Engineer: The target is a putative pyridoxamine 5'-phosphate oxidase domain-containing protein: MATFDPKTFLQDMARPRSLAELVAAGDLVDCTLMANWHGFQFPCFLTIGAWEAVIGPRGKVSAMLPPAEMRRQGERQHSLWRIAAQQMNRYAATAKGKRVPDAVPLHVPGVNSADLQRLEIRVATDSAGQLYVTVRLTGE

The starting minibinder is: MSEETYKRVKEIFDRLKKAGITPDSIKDPSPFAQINQVLQAGGNPSEEQVKAAEEAVEKLEKEKQ

Predicted starting complex, target first:
Amino acid sequence: MATFDPKTFLQDMARPRSLAELVAAGDLVDCTLMANWHGFQFPCFLTIGAWEAVIGPRGKVSAMLPPAEMRRQGERQHSLWRIAAQQMNRYAATAKGKRVPDAVPLHVPGVNSADLQRLEIRVATDSAGQLYVTVRLTGE
Amino acid sequence: MSEETYKRVKEIFDRLKKAGITPDSIKDPSPFAQINQVLQAGGNPSEEQVKAAEEAVEKLEKEKQ
């Protein structure tokens, strides 16, 4: 369950685009409802690169994924956001007025291999002042 | 996605959270998984999909009581 204050992780720089524009560009997968189930009380996203590395092929509006794949992707999403909440809580608890990293590390198994994929959790504010979280592959 | 549809879907997930229903406690998660896939693909869930998820959460709430 996410219990951290996201402002602890904010960078000072404003983003040049609104969150709606960032999503419309197709680079972010909206995970907000899934992440909210794990206690994230703000918009939460995976980059499409992170999604494909650790969740699976992105579904289409016009065709449901096979039921077994949908179940696997659901399990992977819940695991990812549970671990993300644990990581953010851990880093926030150790801050105690000290610096936290700009990006919180997150390591999860990849879909095509048991090798851990290196992700990072970032908190930002969009051009309209909306606070949000992204999870991306380390190195982009 | 229409604002009304998003509000209905958000309410479904808020009800699950409020009832303390954990993801791993759901025997048949398919109504919720189908909605999530459509949203994550950038689309709108159908009325039938939303109603199926509304019925599923109502049933889970009753079982929890």
């Amino acid at each position: 369950m996410a219990t951290f204050d996201p402002k602890t992780f904010l960078q000072d720089m404003a983003r040049p685009r609104s969150l709606a524009e960032l999503v419309a560009a197709g680079d972010l997968v909206d995970c907000t409802l899934m992440a909210n189930w794990h206690g994230f009380q703000f918009p939460c996203f995976l980059t499409i690169g992170a999604w494909e590395a650790v969740i699976g092929p992105r579904g289409k509006v016009s065709a449901m994924l096979p039921p077994a794949e949908m179940r696997r992707q659901g399990e992977r999403q819940h695991s990812l956001w549970r671990i993300a909440a644990q990581q953010m809580n851990r880093y926030a608890a150790t801050a105690k007025g000290k610096r936290v990293p700009d990006a919180v590390p997150l390591h999860v198994p990849g879909v095509n291999s048991a090798d851990l994929q290196r992700l990072e959790i970032r908190v930002a504010t969009d051009s309209a002042g909306q606070l949000y979280v992204t999870v991306r592959l380390t190195g982009e | 996605m229409s604002e009304e549809t998003y509000k209905r879907v958000k309410e479904i997930f808020d009800r699950l959270k409020k009832a303390g229903i954990t993801p791993d406690s759901i025997k048949d998660p398919s109504p919720f998984a189908q909605i999530n896939q459509v949203l994550q693909a950038g689309g709108n869930p159908s009325e039938e999909q939303v109603k199926a998820a509304e019925e599923a959460v109502e049933k889970l709430e009753k079982e929890k009581q």

Where do they meet?

Analyst: Binder helix 1 and the following loop cover a helical target patch around L33 and W37. Binder F13, L16, P23 and I26 surround that tryptophan, and the I21 backbone hydrogen-bonds to it. Helix 2 and the next loop reach target R58 to L65, M70 and Q77. All structures and effects here are computed, with no experimental confirmation. Each trial makes replacements in the best binder so far, the reference.

Engineer: Say we engineer K10F/N36Y into the binder. Gain, loss, or no real change in binding?

Analyst: A large predicted loss. Binder K10 rests against target L33, while binder N36 grazes target L33 and M34. Two aromatic rings may crowd that patch, but no reliable pose emerges to show it.

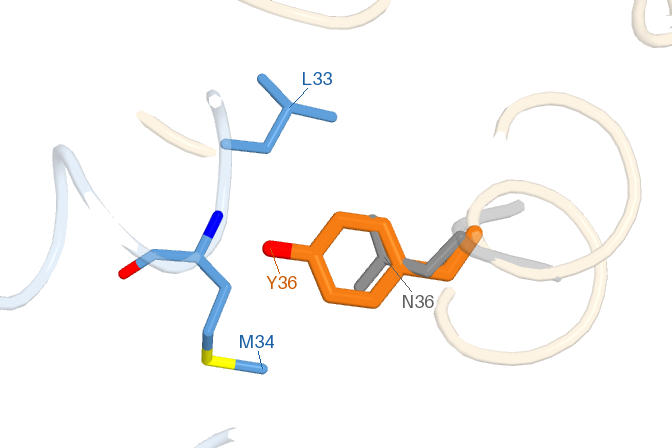
Binder N36Y beside target L33 and M34, with the old side chain gray, the new one orange and target residues blue. Each close-up shows one of several predicted models, with close polar atoms joined by dashes; some don't hold up in repeat predictions, and the text doesn't count them.

Engineer: I need a binder at least as good as the reference. Does F13I/K17S clear that bar?

Analyst: No, it is predicted to fall short. Isoleucine keeps target L33 and W37 and adds target N36, while serine gives up lysine's faint contacts. Smaller side chains may cover the patch less well.

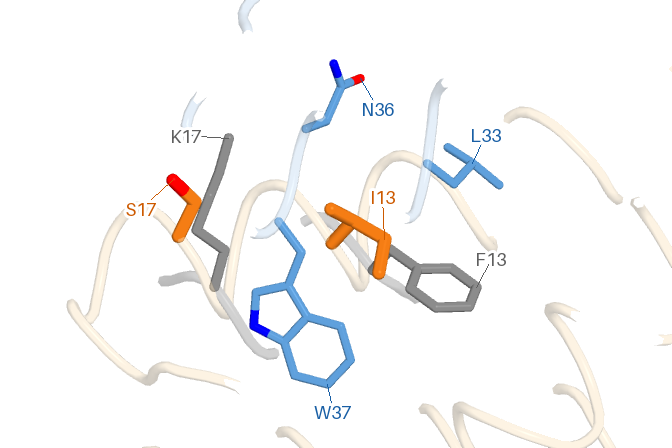
Binder F13I/K17S with target L33, N36 and W37.

Engineer: Any binding benefit from Q37W/L39A?

Analyst: None, it is a predicted liability. In helix 2, tryptophan trades glutamine's hydrogen bonds to the target backbone at K60, A63 and L65 for one to target Q73. Alanine loses a light touch on target L33. Either could be responsible.

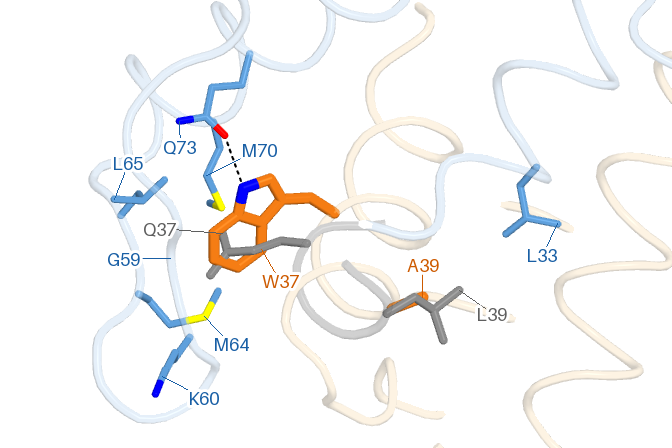
Binder Q37W/L39A with target L33, M64, L65, M70 and Q73.

Engineer: Does F13L/A41G hold the target more tightly?

Analyst: Seemingly not; its modelled grip loosens sharply, with no dependable pose. It removes both the ring against target L33 and W37 and a loop methyl group against target K60 and V61.

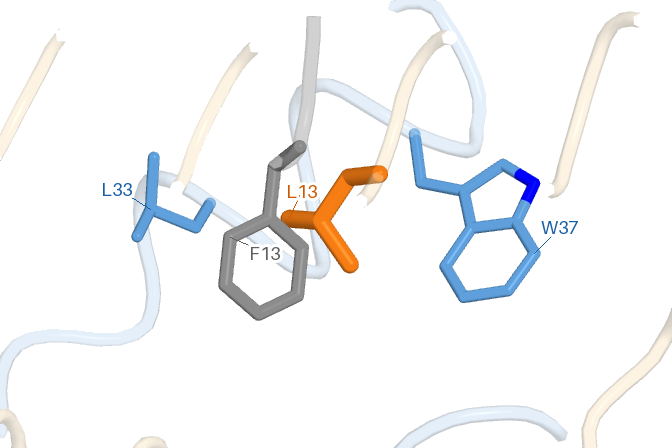
Binder F13L with target L33 and W37.

Engineer: Say we introduce K10W alone. Gain, loss, or no real change?

Analyst: A large predicted loss, and the binder's placement becomes uncertain. Lysine's flexible chain lies against target L33, where a rigid ring may not fit, consistent with the trial containing K10F.

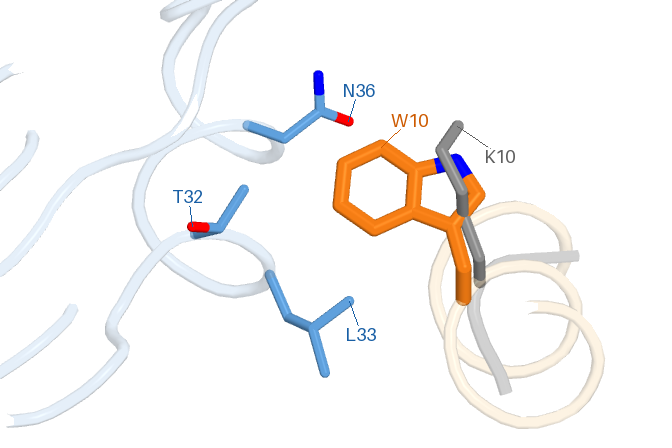
Binder K10W with target T32, L33 and N36.

Engineer: Is P23A/Q40M at least as good as the reference?

Analyst: No, it is predicted to fall far short. Binder P23 touches target W37 and H78, and Q40 hydrogen-bonds to target Q77. Alanine may loosen its loop, and methionine lacks glutamine's amide, but there is no trustworthy pose to check.

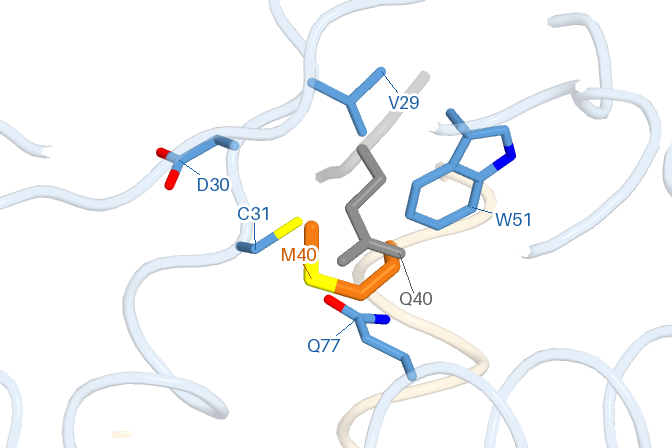
Binder Q40M with target V29, W51 and Q77.

Engineer: Any benefit from K17M/Q37A?

Analyst: Yes, a predicted benefit, and this becomes the reference. Methionine settles against target N36 and W37, which lysine only brushed, plausibly because an uncharged chain suits the indole ring. Alanine surrenders glutamine's hydrogen bonds and touches target M70, while binder Q40 gains a bond to the target D30 backbone. Neither replacement can take sole credit.

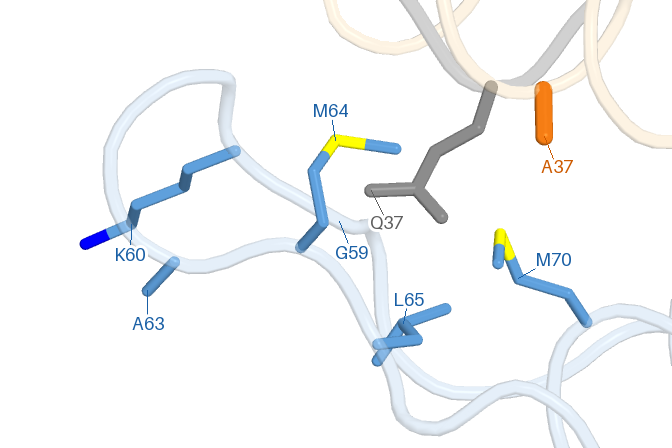
Binder Q37A with target K60, A63, L65 and M70.

Engineer: Does F32K hold on more tightly?

Analyst: Seemingly not; its predicted grip is far looser. In this reference, F32 on helix 2 leans on target W37. A charged replacement probably removes hydrophobic support, and no convincing pose remains.

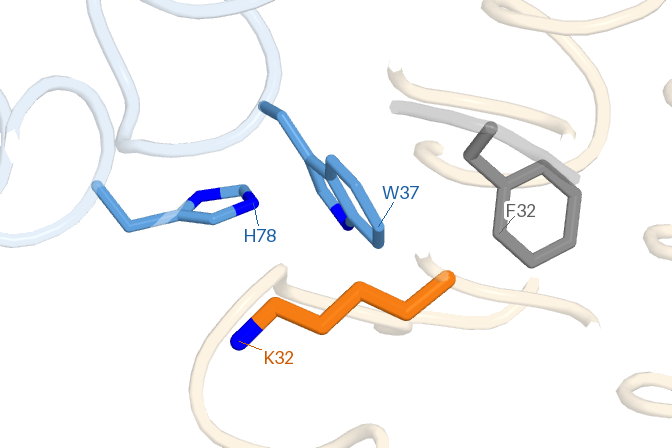
Binder F32K laid onto the earlier design's pose, with target W37 and H78.

Engineer: Suppose the binder carries N36V. Gain, loss, or no real change?

Analyst: No real change is predicted, so the reference stays. Asparagine and valine both sit against target M34, suggesting that the amide is dispensable.

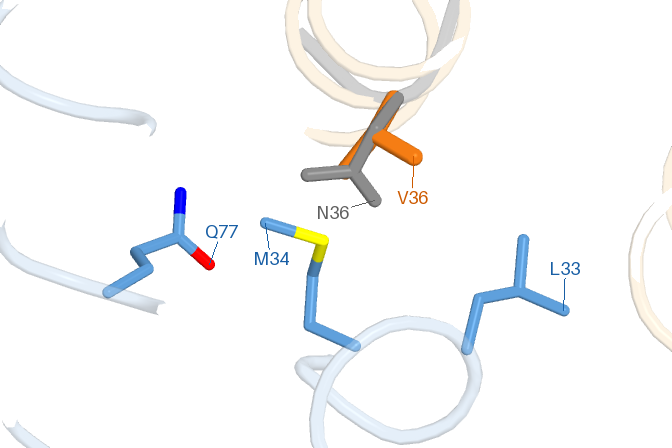
Binder N36V with target L33, M34 and Q77.

Engineer: Does F13V/M17S measure up to the reference?

Analyst: No, it falls far short in the prediction. Both helix 1 side chains shrink, probably uncovering target L33, N36 and W37, although the new pose is too uncertain to read.

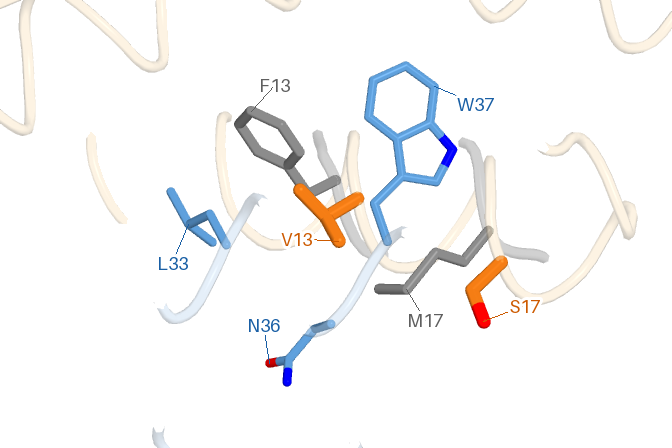
Binder F13V/M17S with target L33, N36 and W37.

Engineer: Any benefit from Y6F/I26P?

Analyst: None, it is a major predicted liability without a settled pose. Binder Y6 touches target L33, and I26 touches target W37. Losing the hydroxyl could matter, as could proline's restriction of the loop backbone.

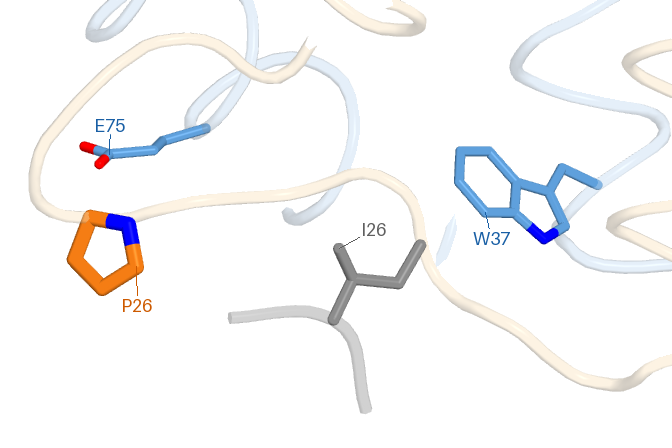
Binder I26P laid onto the earlier design's pose, with target W37 and E75.

Engineer: Does Y6E/T22I tighten the hold?

Analyst: Seemingly not; the computed hold weakens greatly. Isoleucine reaches target W37 and H78, but glutamate leaves target L33. Target W37 also loses its contact with binder F13 and its hydrogen bond to I21. The added loop contacts apparently cannot compensate.

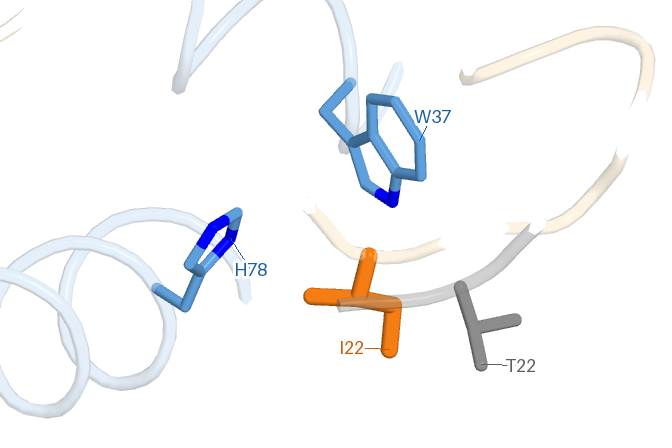
Binder T22I with target W37 and H78, the old binder laid onto the new pose.

Engineer: Say we make F13V/A37Q. Gain, loss, or neither?

Analyst: A large predicted loss. Valine still reaches target L33 and W37, and glutamine recovers a bond to the target L65 backbone. However, binder M17 leaves target N36, and Q40 loses its bond to target D30. Touching the same residues may be no substitute for phenylalanine's broad surface.

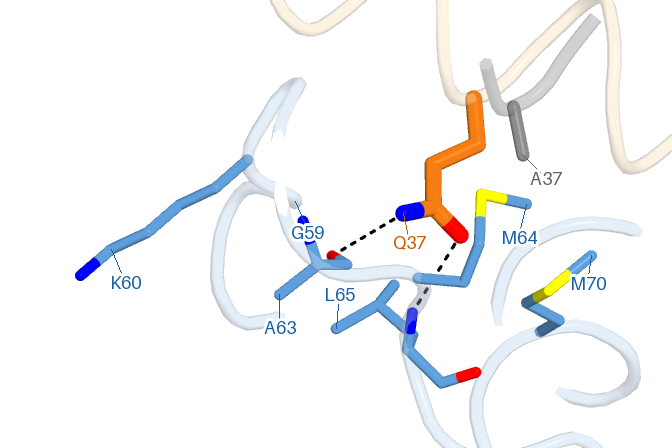
Binder A37Q with target M64, L65 and M70.

Engineer: Does N36V/K59E clear the bar set by the reference?

Analyst: Yes, it is predicted to surpass it, and becomes the reference. Valine stays on target M34, while binder P29, A33 and V38 gain target H78, G74 and M70, respectively. Since N36V alone is neutral, K59E appears to matter, alone or in combination. Position 59, in helix 3, has no lasting target contact before or after, so the contacts do not explain its role.

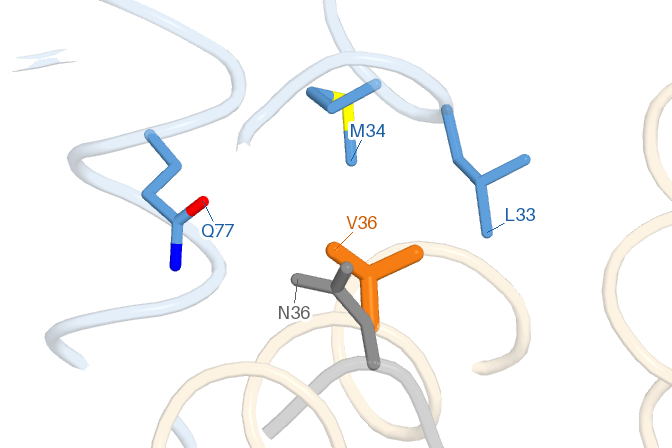
Binder N36V with target L33, M34 and Q77.

Engineer: Any binding benefit from F13Y/I26F?

Analyst: None, a severe penalty is predicted. Tyrosine retains target L33 and W37, but F26 only skims that tryptophan, and binder P29 loses target W37 and H78. The extra bulk may distort the loop's fit.

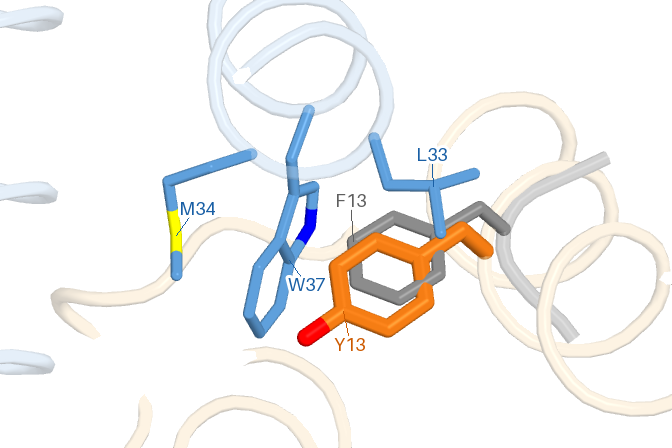
Binder F13Y with target L33, M34 and W37.

Engineer: Does A41I grip more tightly?

Analyst: Seemingly not; its modelled grip loosens. Alanine touches target G59 and M70, whereas isoleucine meets target G59, K60 and M64. Binder K10 also leaves target L33, so the branched side chain may nudge the whole binder.

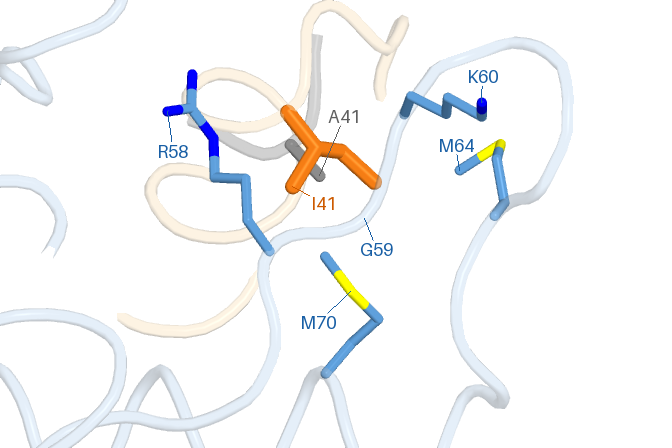
Binder A41I with target G59, K60, M64 and M70.

Engineer: Suppose we introduce L16Q/A37G. Gain, loss, or no real change?

Analyst: A large predicted loss. Glutamine adds a hydrogen bond to target W37, yet binder F13, M17 and P29 lose target L33, N36 and W37, respectively. Glycine keeps only a faint contact with target M70 and may destabilize helix 2.

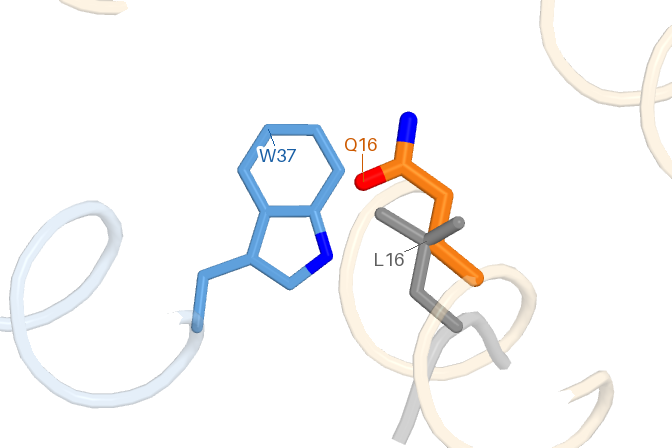
Binder L16Q with target W37.

Engineer: Is F32K, made in the current reference, at least as good?

Analyst: Yes, it is predicted to surpass it by far, and is carried forward. Lysine only brushes target W37 and H78, where phenylalanine pressed on the tryptophan, and the binder shifts. Binder I35 gains target W37, V36 gains target G74, and F13 gains target N36, while M17 and P29 lose contacts. The same replacement fares badly before N36V/K59E, so that pair may make the new arrangement accessible.

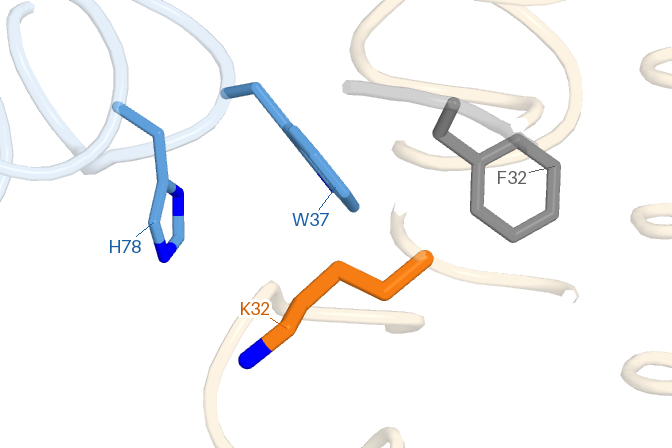
Binder F32K with target W37 and H78, the old binder laid onto the new pose.

Engineer: Any benefit from F13Y/P23I?

Analyst: None, it is a large predicted liability. Isoleucine keeps target W37 and H38 and adds H78, and binder Q40 gains hydrogen bonds to target G74 and Q77. But tyrosine loses target W37, which, along with losing proline's rigidity, may outweigh those additions.

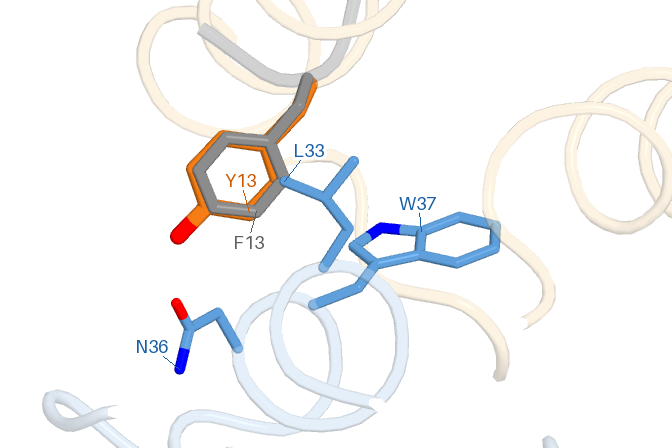
Binder F13Y with target L33, N36 and W37.

Engineer: Which design is best overall?

Analyst: The one carrying K17M/F32K/N36V/Q37A/K59E, predicted to be far better than the start, with a confidently modelled interface: MSEETYKRVKEIFDRLMKAGITPDSIKDPSPKAQIVAVLQAGGNPSEEQVKAAEEAVEELEKEKQ

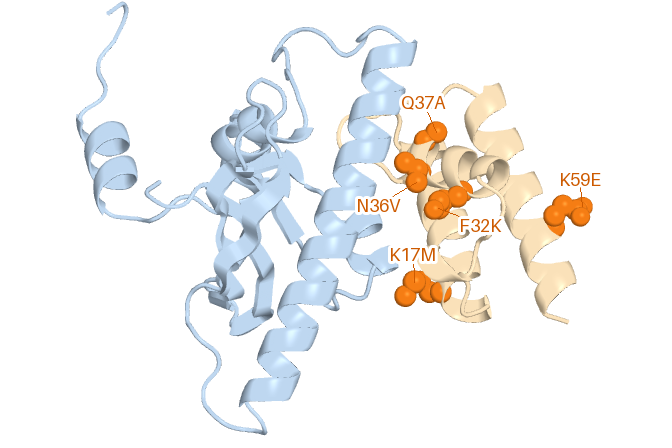
The final complex, with the target pale blue, the binder pale orange and side chains that differ from the start as orange spheres.

Engineer: What does this target want from a binder?

Analyst: The predictions favor a hydrophobic enclosure for target W37, built from binder F13, L16, M17, P23, I26, I35 and L39, with a backbone hydrogen bond from I21. Binder K10, F13 and L39 cover target L33. Nearby, compact V36 meets target M34, G74 and H78, polar Q40 bonds to the target M70 backbone, and small A41 fits against target C31 and W51 while its backbone bonds to target Q77.

They also favor binder A37 alongside M17, and K32 only with V36 and E59 present. They disfavor aromatic bulk at binder position 10 and isoleucine at 41. Every variant replacing F13 fares worse, though always with a second replacement, so phenylalanine is the safer choice. Above all, they argue against adding contacts or hydrogen bonds at the expense of the fit around target L33 and W37.